User: My target is a nuclear transport factor 2 family protein from Bacteroidota: MKKLFTILFLSITTIALAQTDHEQIKTTINQVFDGMRKNDTTLIRQVLYPSCFLKSIIKDKNGEVKLQEDPISGWLKSVGTKREGVVLDERLTAYDIKIDGEMAIAWTPYEFYINDKFNHCGVDVFTLIKTDKGWKIAGIVDTRRKENCK

The starting design is a 93-residue minibinder: QKNYTYRELDNIAEEIAIHALEAKDKDEPSEEERASDERAFASGNKILSQMDKDDLKYVLKELREDYGPLMKNKKQRALFNRVEKAIEEKIAQ

Computed backbone of the complex, before any changes:
Amino acid sequence: MKKLFTILFLSITTIALAQTDHEQIKTTINQVFDGMRKNDTTLIRQVLYPSCFLKSIIKDKNGEVKLQEDPISGWLKSVGTKREGVVLDERLTAYDIKIDGEMAIAWTPYEFYINDKFNHCGVDVFTLIKTDKGWKIAGIVDTRRKENCK
Amino acid sequence: QKNYTYRELDNIAEEIAIHALEAKDKDEPSEEERASDERAFASGNKILSQMDKDDLKYVLKELREDYGPLMKNKKQRALFNRVEKAIEEKIAQ
């Protein structure tokens, strides 16, 4: 009496896990602050889209809210100026990222430290675009405050 | 007299403090280092001369509370104290 053995072929598909858009956007954003920390404008320029804007929402002494434009070239010049004994450290405390295809927005609360001493806090808002070379920052809008931090 | 926003006053206080924090504690500063310190003081003093008394008081408070504790060497304290004194003199006028 011959017993027939059924051999079950299990196909093991190895899925190479690509970094998600969410993880890529976090890496892109973190590269800005790594560059700031190191005074390395090359790191920052790699993740900026051409004509990226930097703007701040400010309040004047009359309590009027205004949008201040900060030239990217001035910001990069400041970052690239290494000052011995001075570390400017913007630490992101969270990431809230929304993605729609090739567009993303990130809400990133931050704390700013000078030589490891707390200075101020706020929120950075990033607008990002996915290109054939990866995610790039198309715009930054920030706020700054000394109250209601942490 | 110029009308500053609080962001502008915060930035001015930061620039003053950062210049002092860069100072190295040397026994014999170079002529270039001394000239650079004098240029930075003159530039800051010109800006401070455009402020009203309330703005000067704001900047002085920010310097003392946020940046004063960061000054660790004799040269940093000297540069920082020089700016504090200049602000106090302007408030007193």

How does it sit on the target?

Reply: Every structure and binding effect described here is computed, not measured. The binder's first helix lies across the target's strands. Its Arg7 pairs with target Asp142, and its Ile18 rests on target Arg83, Val86 and Leu88. The third helix brings acidic side chains to target Lys61 and Lys146. Each change is compared with the parent sequence, meaning the best design so far.

User: True or false: L21H makes this a weaker binder.

Reply: True, it is predicted to be far weaker. Binder Leu21, in the first helix, grazes a patch including target Val86 and Ile114. The histidine design has no reliable placement, so a polar ring suiting this greasy patch poorly is only an inference.

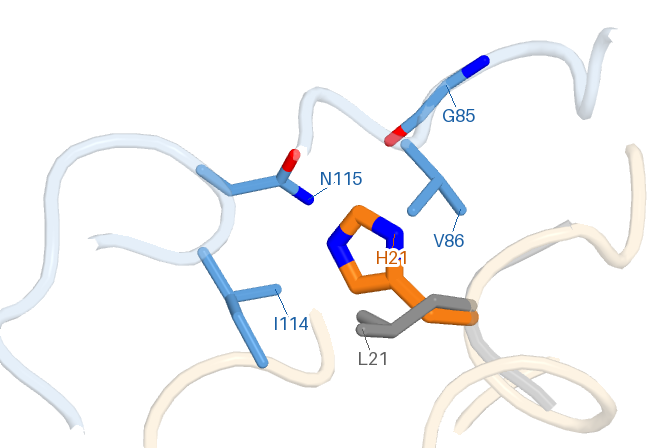
L21H laid onto the parent's pose, with the old side chain gray, the new one orange, and target Val86, Ile114 and Asn115 blue. These views use one predicted model apiece and draw its polar contacts as dashes; the text goes by what most predictions agree on, which may be fewer bonds.

User: How does R7V alter recognition of the target?

Reply: Predicted recognition worsens. In the first helix, Arg7 forms a salt bridge with target Asp142, hydrogen-bonds to Ser56 and lies against Ile58 and Arg144. Valine cannot supply those polar bonds, which probably explains the loss, though this design's position is uncertain.

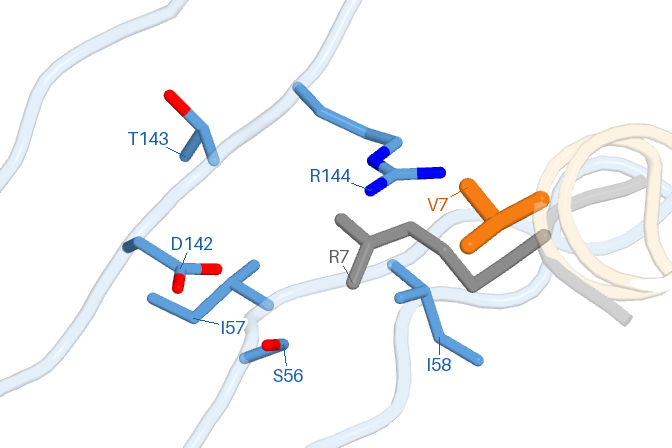
R7V beside target Ser56, Ile58, Asp142 and Arg144.

User: Is L21F predicted to strengthen or weaken binding?

Reply: To weaken it, and no dependable pose emerges. Phenylalanine is hydrophobic like leucine, so greasiness alone seems insufficient beside target Val86 and Ile114.

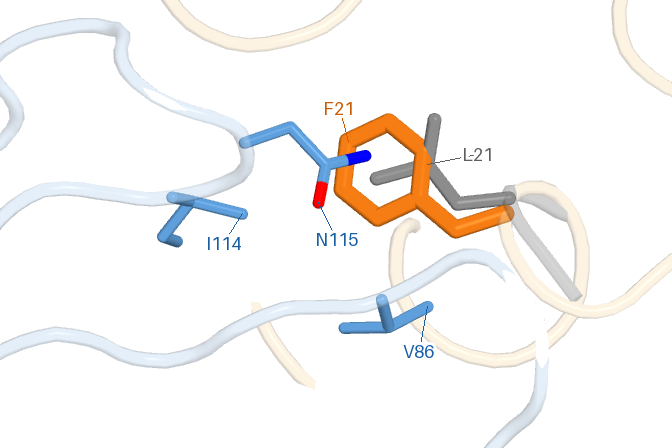
L21F laid onto the parent's pose, near target Val86, Ile114 and Asn115.

User: Does Y4F sacrifice binding strength?

Reply: No, predicted strength improves, and this becomes the parent sequence. Both residues, in the binder's opening loop, make a backbone hydrogen bond to target Lys61. The contacts don't explain why removing the hydroxyl helps.

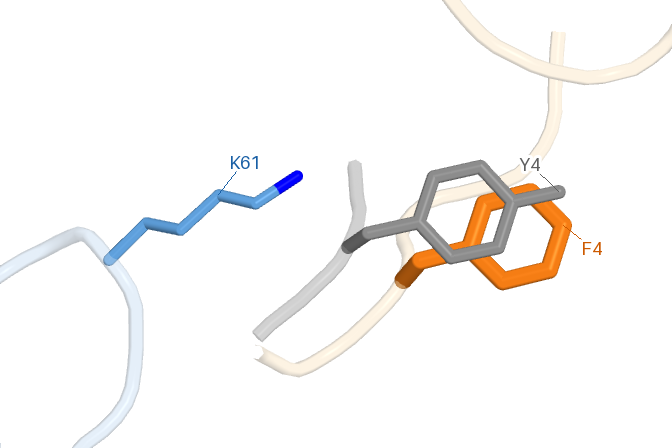
Y4F beside target Lys61.

User: Imagine the parent sequence with only L21V changed. How would its affinity compare?

Reply: Its expected affinity is far lower. Leucine lightly touches target Val86 and Ile114, while the valine design cannot be placed reliably. With a shorter side chain and both rings faring worse, leucine's particular reach and shape probably matter.

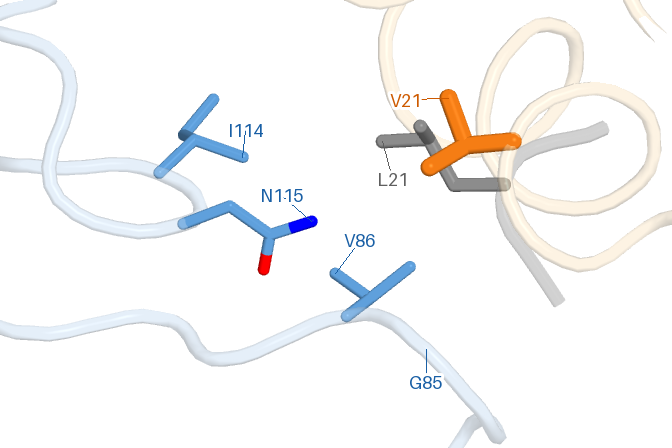
L21V near target Val86, Ile114 and Asn115.

User: True or false: D55L weakens binding.

Reply: True, predicted binding falls sharply. Asp55, in the binder's third helix, forms a salt bridge with target Lys61. The new pose is uncertain, but losing that charge pair is a plausible cause.

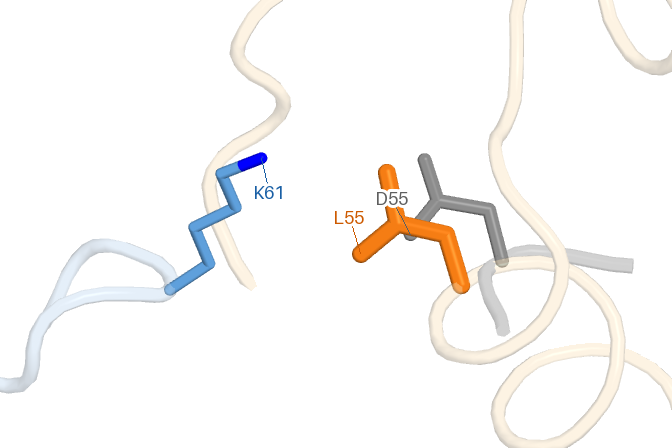
D55L near target Lys61.

User: What does E22Y do to recognition?

Reply: Modelled recognition becomes far worse. Glu22, late in the binder's first helix, leans on target Arg83. A bulky ring may fit poorly there, though there is no trustworthy pose to confirm it.

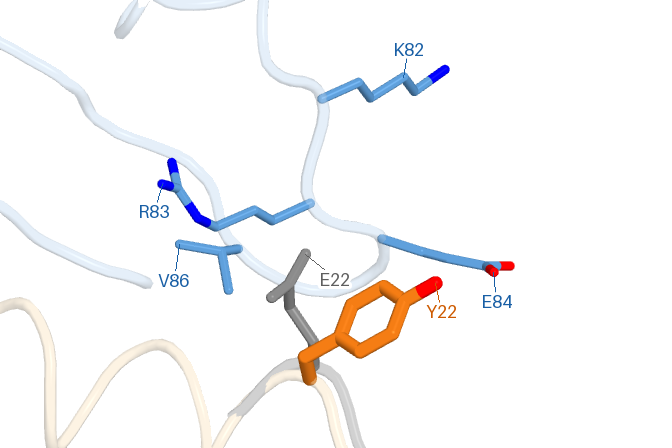
E22Y near target Arg83, Glu84 and Val86.

User: Should E14W strengthen or weaken binding?

Reply: It is predicted to weaken it. Glu14, midway along the first helix, rests on target Ile114, and tryptophan reaches Leu88 and Phe112 as well. The wider contact doesn't explain the loss; perhaps the rigid ring fits awkwardly.

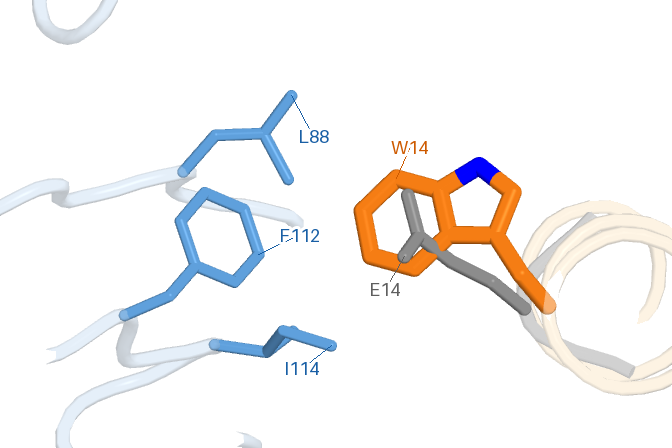
E14W beside target Leu88, Phe112 and Ile114.

User: Does I18Y give up binding strength?

Reply: Yes, computed strength drops. Tyrosine keeps isoleucine's contacts with target Arg83, Val86 and Leu88 and adds Ile114, while binder Glu22 gains a salt bridge to target Arg83. Despite these additions, this largely hydrophobic spot seems to prefer a compact, nonpolar side chain.

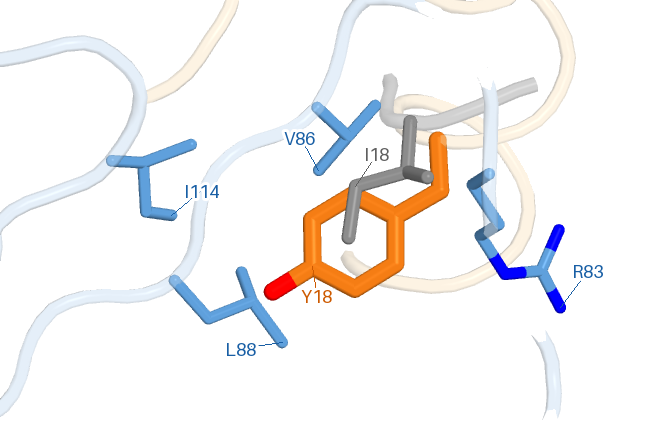
I18Y among target Arg83, Val86, Leu88 and Ile114.

User: Suppose only E22Q separates a design from the parent sequence. How does its affinity compare?

Reply: Predicted affinity is far higher, and the change is carried forward. Glutamine still lies against target Arg83 and adds a hydrogen bond to the backbone of Glu84. Its amide can donate a hydrogen bond where glutamate cannot, and removing a negative charge near target Glu84 may also help.

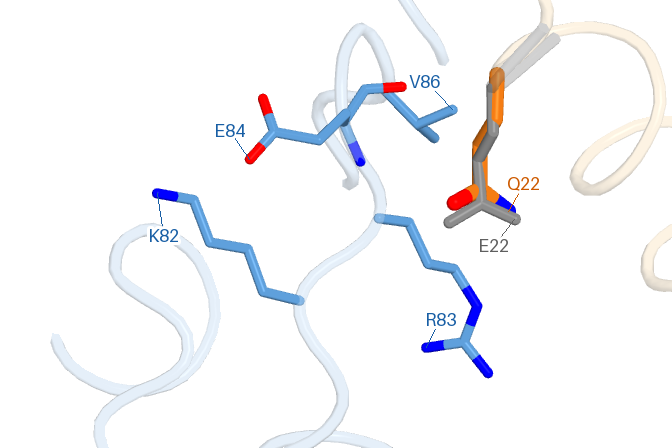
E22Q beside target Arg83, Glu84 and Val86.

User: True or false: E14M makes a weaker binder.

Reply: False, it is predicted to bind more strongly and joins the parent sequence. Binder Glu14 only skims target Phe112 and Ile114, whereas methionine settles against both. A flexible, nonpolar chain probably adapts to this patch better than charged glutamate or bulky tryptophan.

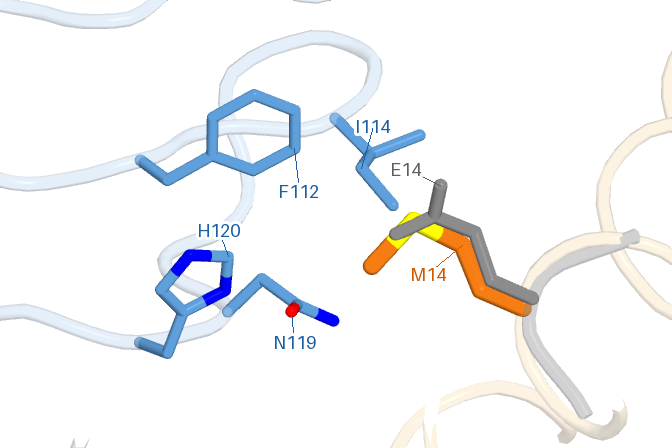
E14M near target Phe112, Ile114, Asn119 and His120.

User: How does D66N affect recognition?

Reply: Predicted recognition is essentially unchanged, so Asp66 stays. This third-helix position keeps its backbone hydrogen bond to target Lys117 but loses its salt bridge to Lys146. Binder Asp10 pairs with that lysine instead, possibly compensating.

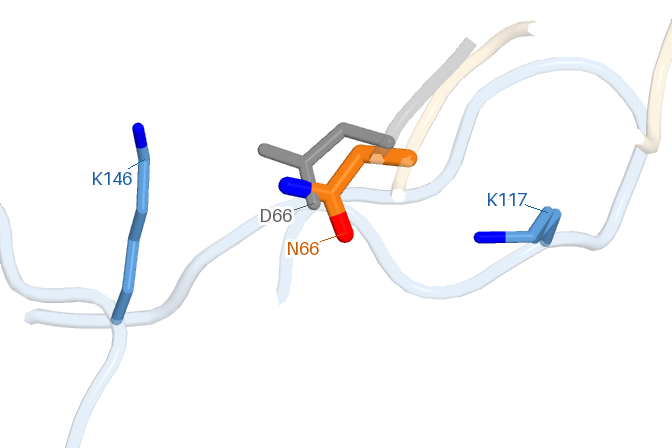
D66N near target Lys117 and Lys146.

User: Is N3D expected to strengthen or weaken binding?

Reply: Neither; predicted binding stays about level, and the change is not kept. Asn3, in the binder's opening loop, merely brushes target Lys61. Aspartate finds no lasting contact, so its charge apparently goes unused.

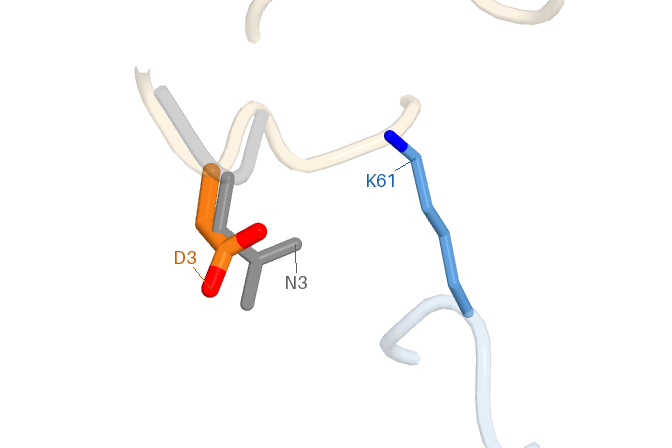
N3D near target Lys61.

User: Does Y6W cost binding strength?

Reply: No, modelled strength is preserved, though the parent sequence keeps Tyr6. Either ring, at the start of the first helix, lies against target Lys61, so the larger one seems to add little.

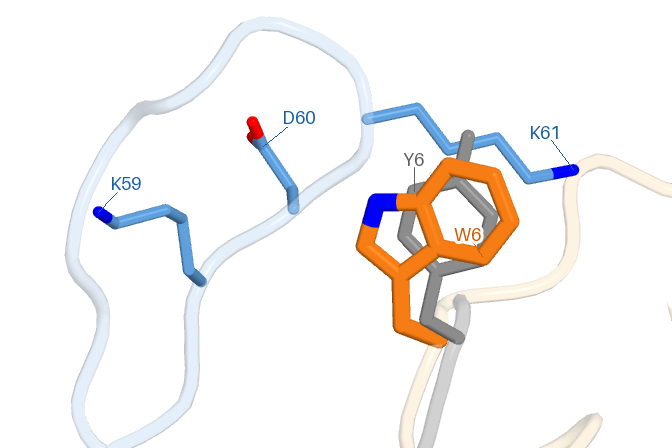
Y6W beside target Lys59, Asp60 and Lys61.

User: Picture the parent sequence with just N11W. How would affinity compare?

Reply: It is predicted to be lower. Asn11, in the first helix, hydrogen-bonds to target Arg144, while tryptophan makes no stable contact. Binder Met14 also loses its packing against target Phe112. Binder Asp10 gains packing and a salt bridge with target Arg144, apparently too little to compensate.

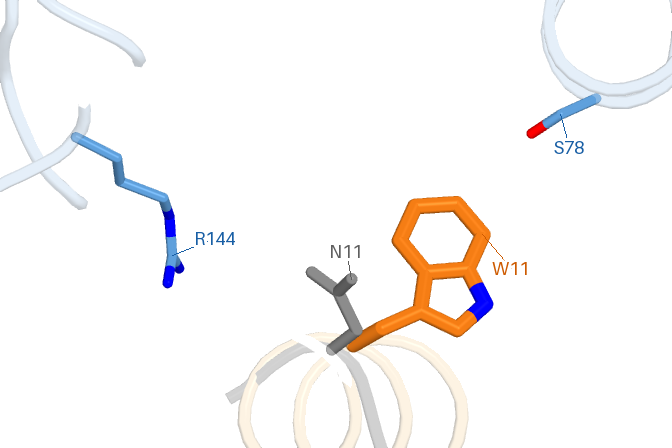
N11W near target Ser78 and Arg144.

User: True or false: D10G weakens the binder.

Reply: False; computed binding barely shifts, and Asp10 stays. This first-helix residue only grazes target Arg144, and glycine has no steady contact, suggesting there is little to lose.

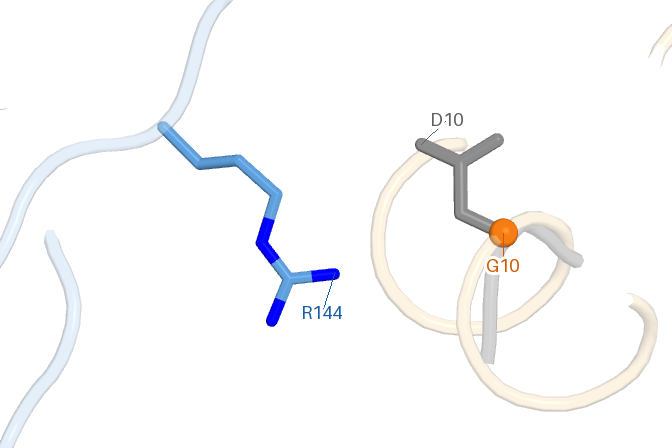
D10G near target Arg144.

User: How does E62V alter recognition?

Reply: Predicted recognition is about the same, so the parent sequence stands. Glu62, in the third helix, forms a salt bridge with target Lys146, which valine hardly reaches. Binder Asp66 also pairs with that lysine, perhaps making one bridge dispensable.

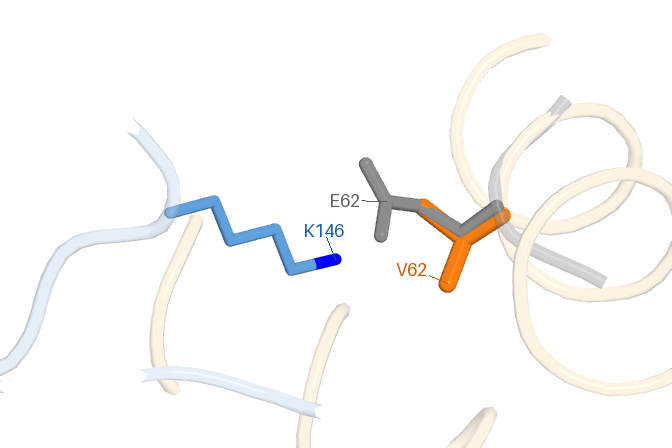
E62V near target Lys146.

User: On the present parent sequence, does D55L strengthen or weaken binding?

Reply: It is again predicted to weaken it, though less severely. Leucine trades the salt bridge to target Lys61 for a glancing touch, and binder Phe4 loses its backbone hydrogen bond to that lysine. Binder Asp55 may help hold this target loop in place.

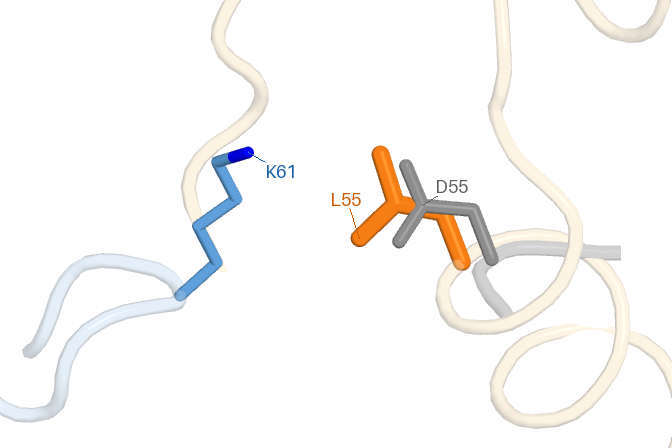
D55L beside target Lys61.

User: Which design comes out best overall?

Reply: The one carrying Y4F, E14M and E22Q, which has a confidently modelled interface and is predicted to bind far better than the start: QKNFTYRELDNIAMEIAIHALQAKDKDEPSEEERASDERAFASGNKILSQMDKDDLKYVLKELREDYGPLMKNKKQRALFNRVEKAIEEKIAQ

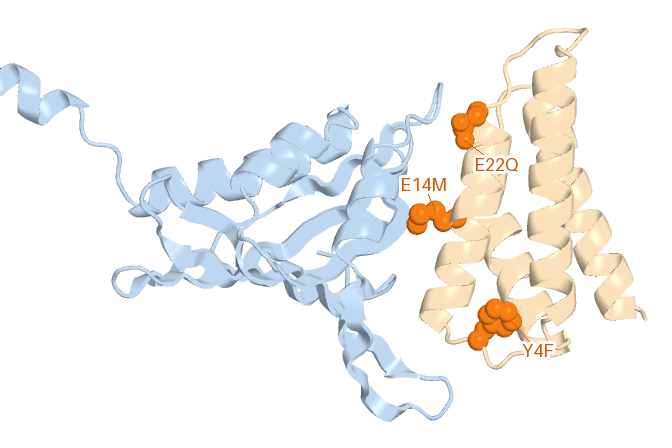
The whole final complex, with the target pale blue, the binder pale orange, and side chains that differ from the start as orange spheres.

User: What does this target want from a binder?

Reply: The predictions favor medium-sized nonpolar side chains along the first helix: Met14 against target Phe112 and Ile114, Ile18 against target Val86 and Leu88, and Leu21 at the patch's edge, sensitive despite its light contact.

Around them, they favor matched polar partners: binder Arg7 for target Asp142 and Ser56, binder Asn11 for target Arg144, and binder Asp55 for target Lys61. Neutral Gln22 is preferred beside target Arg83, although its hydrogen bond to target Glu84 does not persist in the final model. Phenylalanine outranks tyrosine at binder position 4, for unclear reasons. Binder positions 3, 6, 10, 62 and 66 each tolerate the one change tried.

The predictions disfavor large rings at binder positions 11, 14, 18, 21 and 22, shortening Leu21, and replacing Arg7 or Asp55 with nonpolar residues.